Side-chain replacements in a minibinder designed against a Helicobacter pyrophosphokinase

The target is 2-amino-4-hydroxy-6-hydroxymethyldihydropteridine pyrophosphokinase from Helicobacter.

Target sequence: MRALYFSYFFPYQRSIDSKLPYTITLGIGGNVGDCKRCFMHLWRWFMRNKNFSILSTSPIYQNPPFGYKNQNDFYNATITLATRLGVCEIFGLVFYLERRFGRPKKRAFKNAPRKLDLDIIFFNDLILKRPYLKIPHSKWHQRESVLVPLFLEYLTQKRWK

Starting binder sequence: DDEDDLELDMIIEALEKIKEVLEKLAKKIKEIDPEYLNMIVKVIKIVLEIFYEALEKLAKKYPNSKRVKKALREYKEAVEKLKEFEEKI

In silico complex, binder last:
């Protein structure tokens, strides 16, 4: 099923501009447990961390699973953050946050059930192509689970000058 | 109620911005990779389908709402602009 949910902090738009130097956009997703509550907890973690400022989030996008259809629908959103952390620090942090708010999992097949998945979609205008890390994310332009929330975040963002 | 008002406000704003995006892209069709144009069209179609279903529910719940009627007009306009844009690409 395809649906949008307007819940606490998704969507969100910061009212005051940020002074932090770098901008990142994360894709977040899951299809096990209460994903909306998981996303709310992640949002609060970023809000409390002084290395970050939340600039905006998308609404939550419910979408059907790819490939293996005997699983729950996915819930996806995007979070755009200002930060003082560099890309290597963010890469390590993504693994930490996945463990903290989700369980490490061995997936039996592509698109298997998961509690939380975090992807770096963009980091400023950086283009990075390494075997273990690609920015922009290599498949961001091919997946509706990324494109729909990303587009909705863009549409609802206030543009500060 | 308050949740319905927030949803309706977001839908109206998004529909207006979709029309603006299509107008801007139409002026730059030759400058943009056709793959990205097709991607944007696919995403807009998904969003418009979701908005239509949401607006139908709101129209049943609030049959005399001026804001819901406005949103349905904005939806119709956005669909027409998308069709025009598709004819150009």
């Amino acid at each position: 099923m395809r649906a949008l949910y307007f819940s606490y902090f998704f969507p969100y738009q910061r009212s005051i501009d940020s002074k932090l130097p770098y901008t990142i956009t994360l894709g977040i997703g899951g299809n096990v447990g209460d994903c909306k509550r998981c996303f709310m907890h992640l949002w609060r973690w970023f809000m409390r961390n002084k290395n970050f400022s939340i600039l905006s989030t998308s609404p939550i996008y419910q979408n059907p699973p790819f490939g293996y259809k005997n699983q729950n629908d996915f819930y996806n959103a995007t979070i755009t953050l200002a930060t003082r952390l560099g890309v290597c620090e963010i890469f390590g942090l993504v693994f930490y946050l996945e463990r903290r708010f989700g369980r490490p999992k061995k997936r039996a097949f592509k698109n298997a059930p998961r509690k939380l998945d975090l992807d770096i979609i963009f980091f400023n205008d950086l283009i990075l192509k390494r075997p273990y890390l690609k920015i922009p994310h290599s498949k961001w332009h091919q997946r509706e689970s990324v494109l729909v929330p990303l587009f909705l975040e863009y549409l609802t963002q206030k543009r500060w000058k | 109620d308050d949740e319905d008002d927030l949803e309706l406000d977001m839908i109206i704003e998004a529909l207006e911005k979709i029309k603006e995006v299509l107008e801007k892209l139409a002026k730059k069709i030759k400058e943009i990779d056709p793959e990205y144009l097709n991607m944007i069209v696919k995403v807009i179609k998904i969003v418009l389908e979701i908005f239509y279903e949401a607006l139908e529910k709101l129209a049943k719940k609030y049959p005399n709402s001026k804001r819901v009627k406005k949103a349905l007009r904005e939806y119709k306009e956005a669909v027409e602009k998308l069709k025009e844009f598709e004819e150009k690409i």

All structures and effects described here come from computation, and none has been measured experimentally.

Glu35His + Val47Trp, introduced into the starting binder, is predicted to destabilize the complex severely. Both positions lie in the binder's second helix, where Glu35 only grazes target His141 and Val47 rests against target Leu152. The variant has no reliably modelled binding mode, so its contacts cannot be described. An indole ring may be too bulky for the space valine occupies, although the two replacements are not tested separately. The starting binder remains the template, the best design so far.

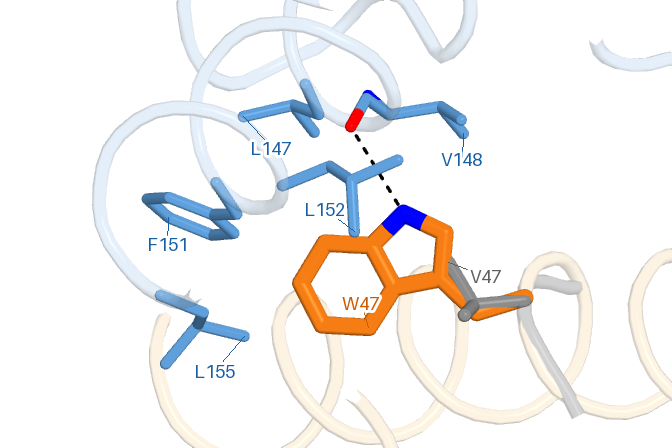
Val47Trp near target Phe151 and Leu152, with the old side chain in gray, the new one in orange and target residues in blue. Only one of the repeated predictions is pictured each time, with dashes for its possible hydrogen bonds; the description keeps to bonds found in a majority of the models.

Lys17Arg, in the first helix, is expected to enhance affinity. Lysine lies against target Leu155 and hydrogen-bonds to its backbone. Arginine keeps both interactions, adds a hydrogen bond to the backbone of target Gln157 and packs against target Trp160. Binder Glu20 also gains a hydrogen bond to Trp160, and binder Val21 a nonpolar contact with it. The flat guanidinium group, with its several donors, probably suits this combination of backbone carbonyls and an aromatic ring. This variant becomes the template.

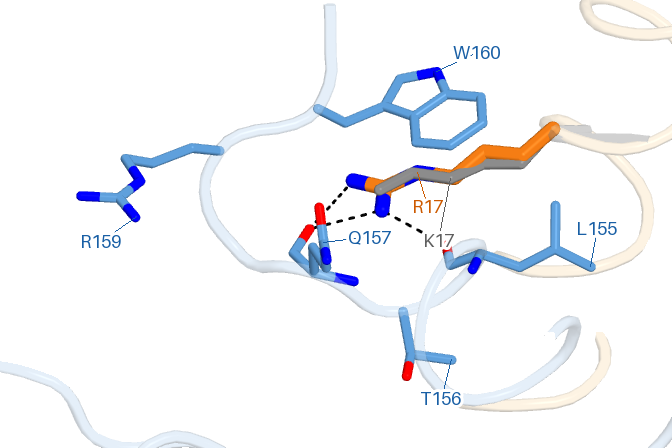
Lys17Arg with target Leu155, Gln157 and Trp160.

With Glu7Thr, predicted affinity is essentially unchanged. Both side chains pack against target Phe6 from the first helix, suggesting that this contact needs neither the length nor the charge of glutamate. The template keeps Glu7.

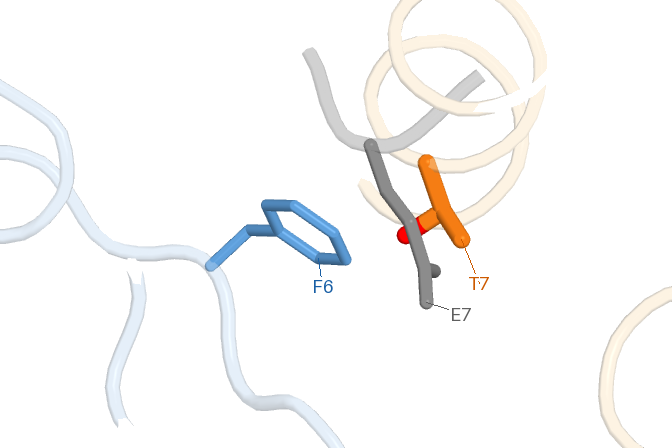
Glu7Thr beside target Phe6.

Lys24Arg has no appreciable effect on the predicted stability of the complex. Lysine, farther along the first helix, hydrogen-bonds to the backbone of target Lys161, whereas arginine only brushes target Tyr154, Trp160 and Lys161. That hydrogen bond therefore appears dispensable, at least when a flexible, positive side chain remains. The replacement is not adopted.

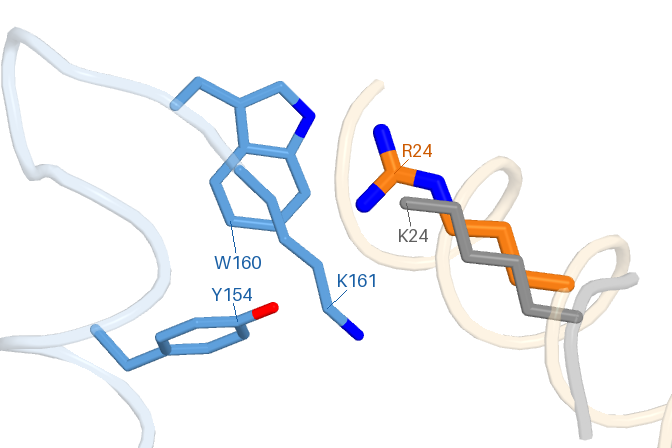
Lys24Arg with target Tyr154, Trp160 and Lys161.

The pair Asn38Lys + Val47Ile is expected to reduce affinity. Position 38, in the second helix, has no persistent target contact as either residue. Ile47 retains the contact with target Leu152 and also reaches target Phe151. In the first helix, Glu13 and Ala14 gain contacts with target Thr156 and Leu155, respectively, but Ile18 loses target Phe151, and Arg17 and Glu20 lose target Trp160. These losses may outweigh the gains, though the effect cannot be assigned to one replacement. The template is unchanged.

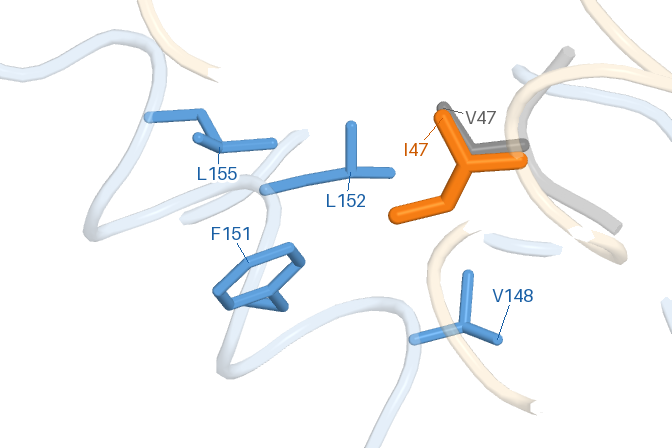
Val47Ile with target Val148, Phe151, Leu152 and Leu155.

Glu13Arg leaves expected affinity about where it was. Glutamate at this first-helix position has no lasting contact with the target, and arginine merely skims target Thr156. Tolerance of a charge reversal fits a position at the edge of the interface. Glu13 is retained.

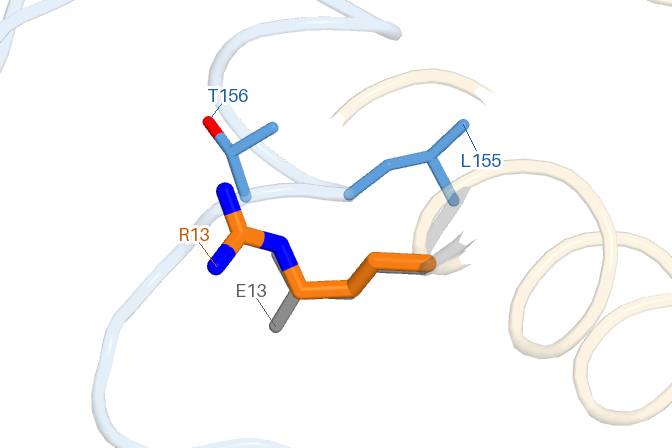
Glu13Arg near target Leu155 and Thr156.

Val47Ile + Arg67Gln is predicted to destabilize the complex. Position 67, in the third helix, makes no sustained target contact before or after. Ile47 again adds target Phe151 to its contact with Leu152, while binder Ile18 loses Phe151 and binder Glu20 loses its hydrogen bond to target Trp160. The recurrence of these losses suggests that the extra methyl group at position 47 disturbs the seating of the first helix, but Gln67 may also contribute. Neither replacement is kept.

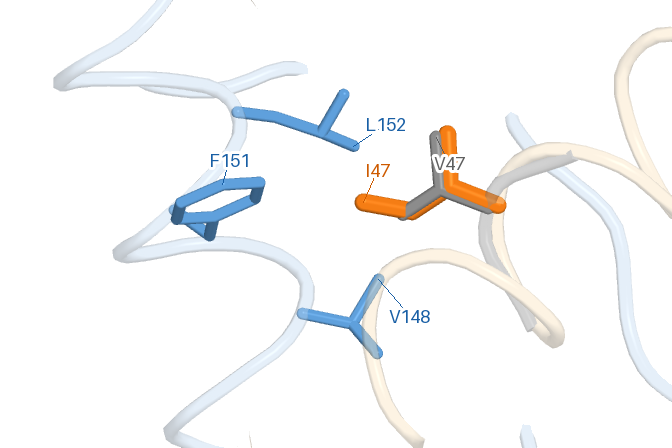
Val47Ile with target Val148, Phe151 and Leu152.

For Lys24Tyr, the expectation is reduced affinity. Tyrosine gives up the hydrogen bond to target Lys161 and finds no stable partner, and binder Arg17, Glu20 and Val21 all lose their interactions with target Trp160. Because Arg24 lacks the same hydrogen bond without a predicted penalty, the disengagement of Trp160 is the likelier cause. The template keeps Lys24.

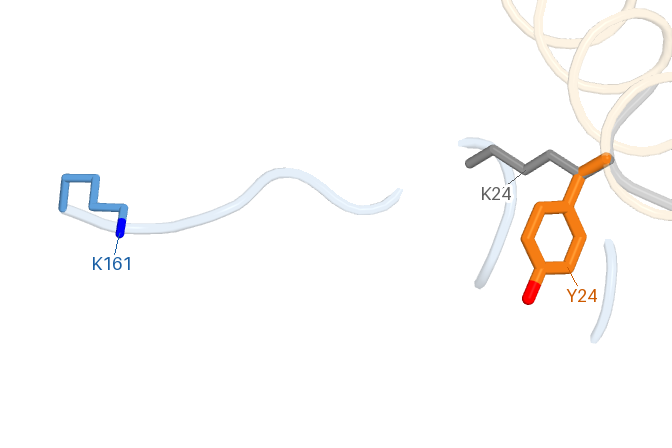
Lys24Tyr near target Lys161.

Arg17Tyr + Glu20Asp is predicted to make the complex less stable. Tyr17 packs against target Phe151 and Leu155, but lacks arginine's two backbone hydrogen bonds and its contact with target Trp160. Asp20, one methylene shorter than glutamate, no longer bonds to Trp160. Binder Ile18, Val21 and Val47 also lose their respective contacts with target Leu155, Trp160 and Leu152. Aromatic packing seems a poor substitute for the polar network, although the share of each replacement is unknown. The template stands.

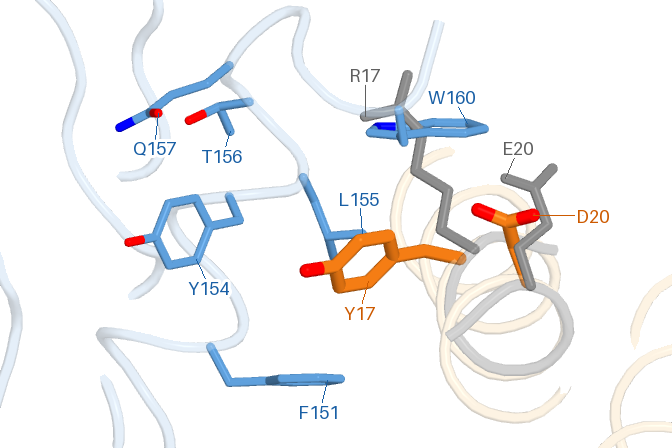
Arg17Tyr + Glu20Asp with target Phe151, Leu155, Gln157 and Trp160.

Ile18Val is expected to be roughly neutral for affinity. The smaller side chain still reaches target Phe151 and Leu155 from the first helix, and binder Ala14 gains a contact with Leu155. Either branched aliphatic residue appears adequate, and Ile18 stays.

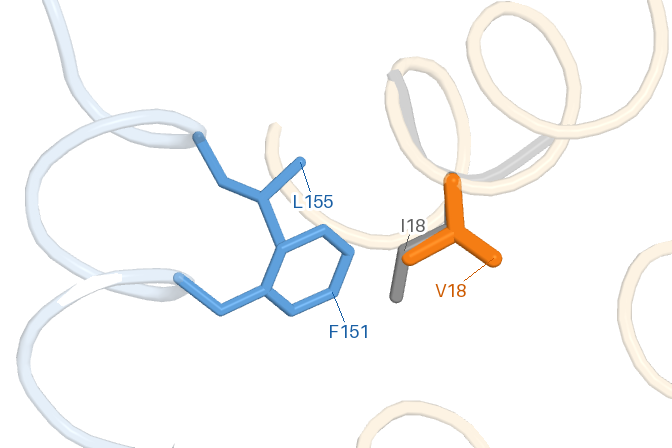
Ile18Val against target Phe151 and Leu155.

Together, the replacements Glu13Met + Arg17Met are expected to reduce affinity. Met13, like glutamate, forms no persistent contact. Met17 lies against target Leu155 and Lys158, but cannot donate arginine's hydrogen bonds and does not engage target Trp160. Binder Glu20 and Val21 lose Trp160 as well, and binder Ile18 loses Leu155. Since position 13 is peripheral, removal of the arginine is the more plausible cause. This variant is not carried forward.

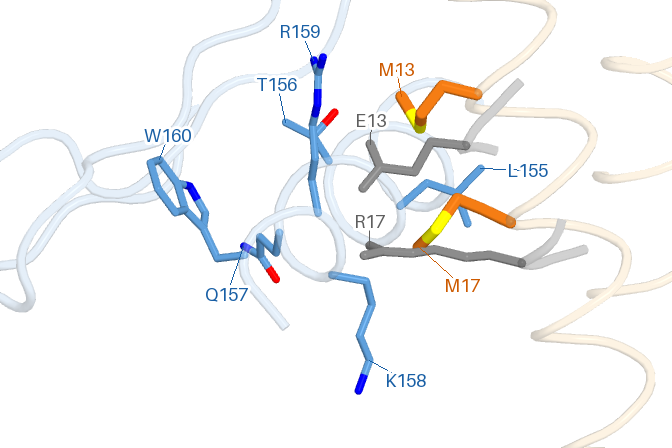
Glu13Met + Arg17Met with target residues Leu155 through Trp160.

Ala14Ile + Val47Ile is predicted to stabilize the complex greatly. Ala14, in the first helix, scarcely reaches target Leu155, whereas Ile14 packs against target Phe6, Leu152 and Thr156. Ile47 contacts target Phe151 as well as Leu152, so the two isoleucines meet Leu152 from different helices. Binder Leu6 gains a contact with target Ser7. Binder Ile18 loses Phe151 and Leu155, but the interactions with target Trp160 survive. Ile14 probably fills a hydrophobic space that alanine leaves empty. Both earlier variants containing Ile47 are predicted to reduce affinity, which points to Ile14 or to the combination, but Ile14 is not tested alone. The double variant becomes the template.

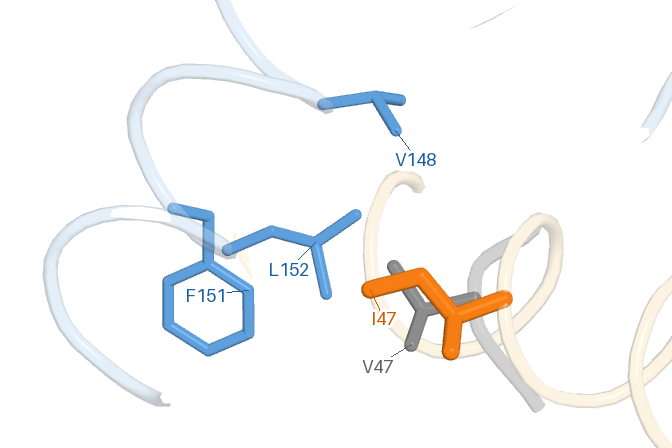
Val47Ile with target Val148, Phe151 and Leu152.

Glu13Gln brings no clear change in expected affinity. In this template glutamate lightly touches target Leu155, Thr156 and Gln157, and glutamine grazes only the first two, while binder Ile18 regains Leu155. Charge again seems unimportant at this position, and Glu13 is kept.

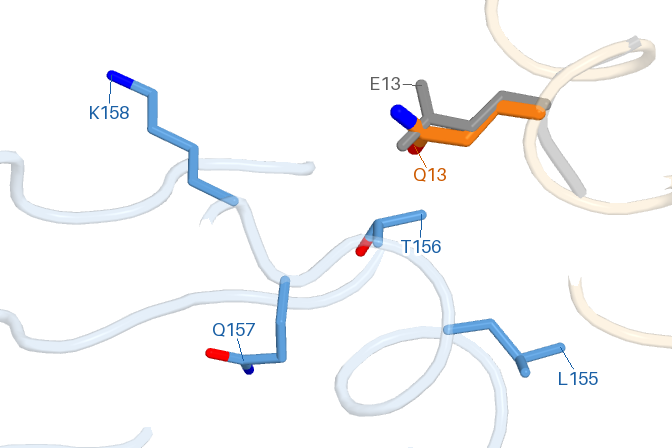
Glu13Gln near target Leu155, Thr156 and Gln157.

The complex is predicted to be about equally stable with Ile44Val. Both residues contact target Phe151 from the second helix, and binder Ile18 again recovers target Leu155. Isoleucine's additional methyl group seems unnecessary here, but removing it offers no advantage, and the template is retained.

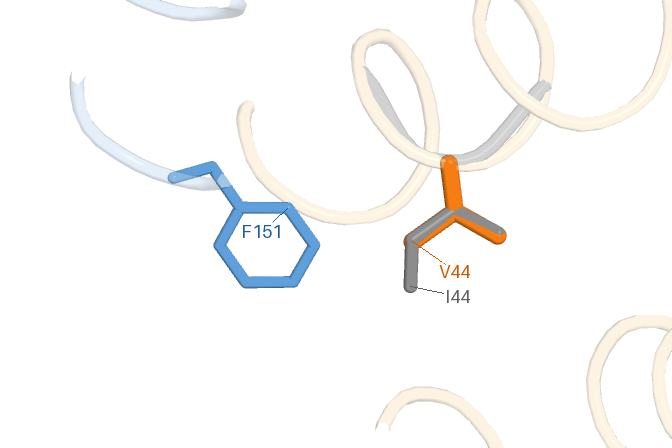
Ile44Val against target Phe151.

Ile46Leu + Ile50Met, both in the second helix, is expected to leave affinity largely unaltered. Ile46 contacts target Tyr61, Glu144 and Val148, while Leu46 keeps Glu144 and exchanges the other two for target Arg2. Met50 covers the same target residues as Ile50, namely Arg2, Ala3, Leu4 and Tyr61. This patch appears to accept nonpolar side chains of similar size and different shape. The pair is not adopted.

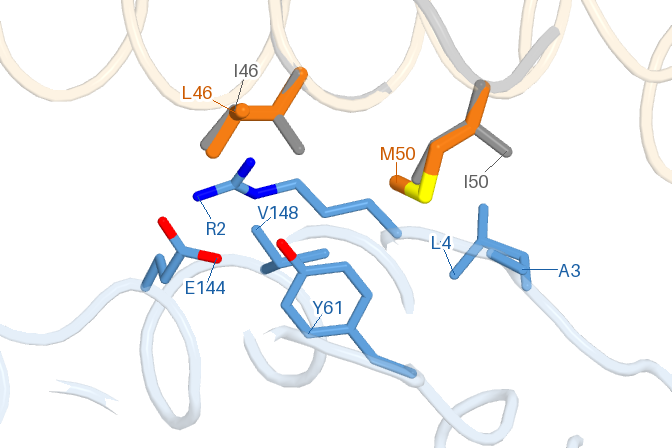
Ile46Leu + Ile50Met with target Arg2, Ala3, Leu4, Tyr61, Glu144 and Val148.

The best design overall carries Ala14Ile + Lys17Arg + Val47Ile. Its interface is modelled with confidence, and its predicted affinity is much higher than that of the starting binder.

Final binder sequence: DDEDDLELDMIIEILERIKEVLEKLAKKIKEIDPEYLNMIVKVIKIILEIFYEALEKLAKKYPNSKRVKKALREYKEAVEKLKEFEEKI

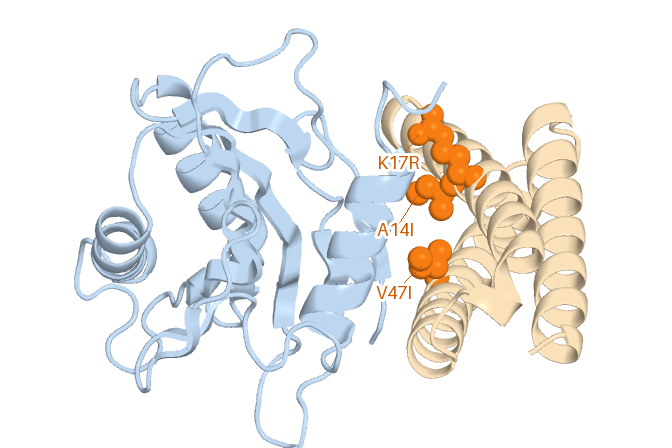
The final complex, with the target in pale blue, the binder in pale orange and the side chains that differ from the start as orange spheres.

The predictions favor a binder that covers the target's hydrophobic surface with two helices and adds hydrogen bonds at one edge. Binder Ile14 and Ile47, favored as a pair, cover target Phe6, Phe151, Leu152 and Thr156. Binder Met39, Val43 and Ile44 extend the nonpolar contact along the target helix bearing Leu147, Val148 and Phe151, while binder Leu6 and Met10 meet target Phe6, and binder Ile50 and Phe51 meet target Leu4. At the polar edge, arginine is preferred at binder position 17, bonding to the backbone of target Leu155 and Gln157 and engaging target Trp160 together with binder Glu20 and Val21. Binder positions 7 and 13 tolerate the polar alternatives tried, and positions 18, 44, 46 and 50 accept conservative nonpolar ones. The predictions disfavor tyrosine at position 24, the variants that replace Arg17 with tyrosine or methionine, the variant bearing Trp47, and those pairing Ile47 with Ala14. More generally, changes that loosen the binder's hold on target Trp160 are accompanied by lower predicted affinity.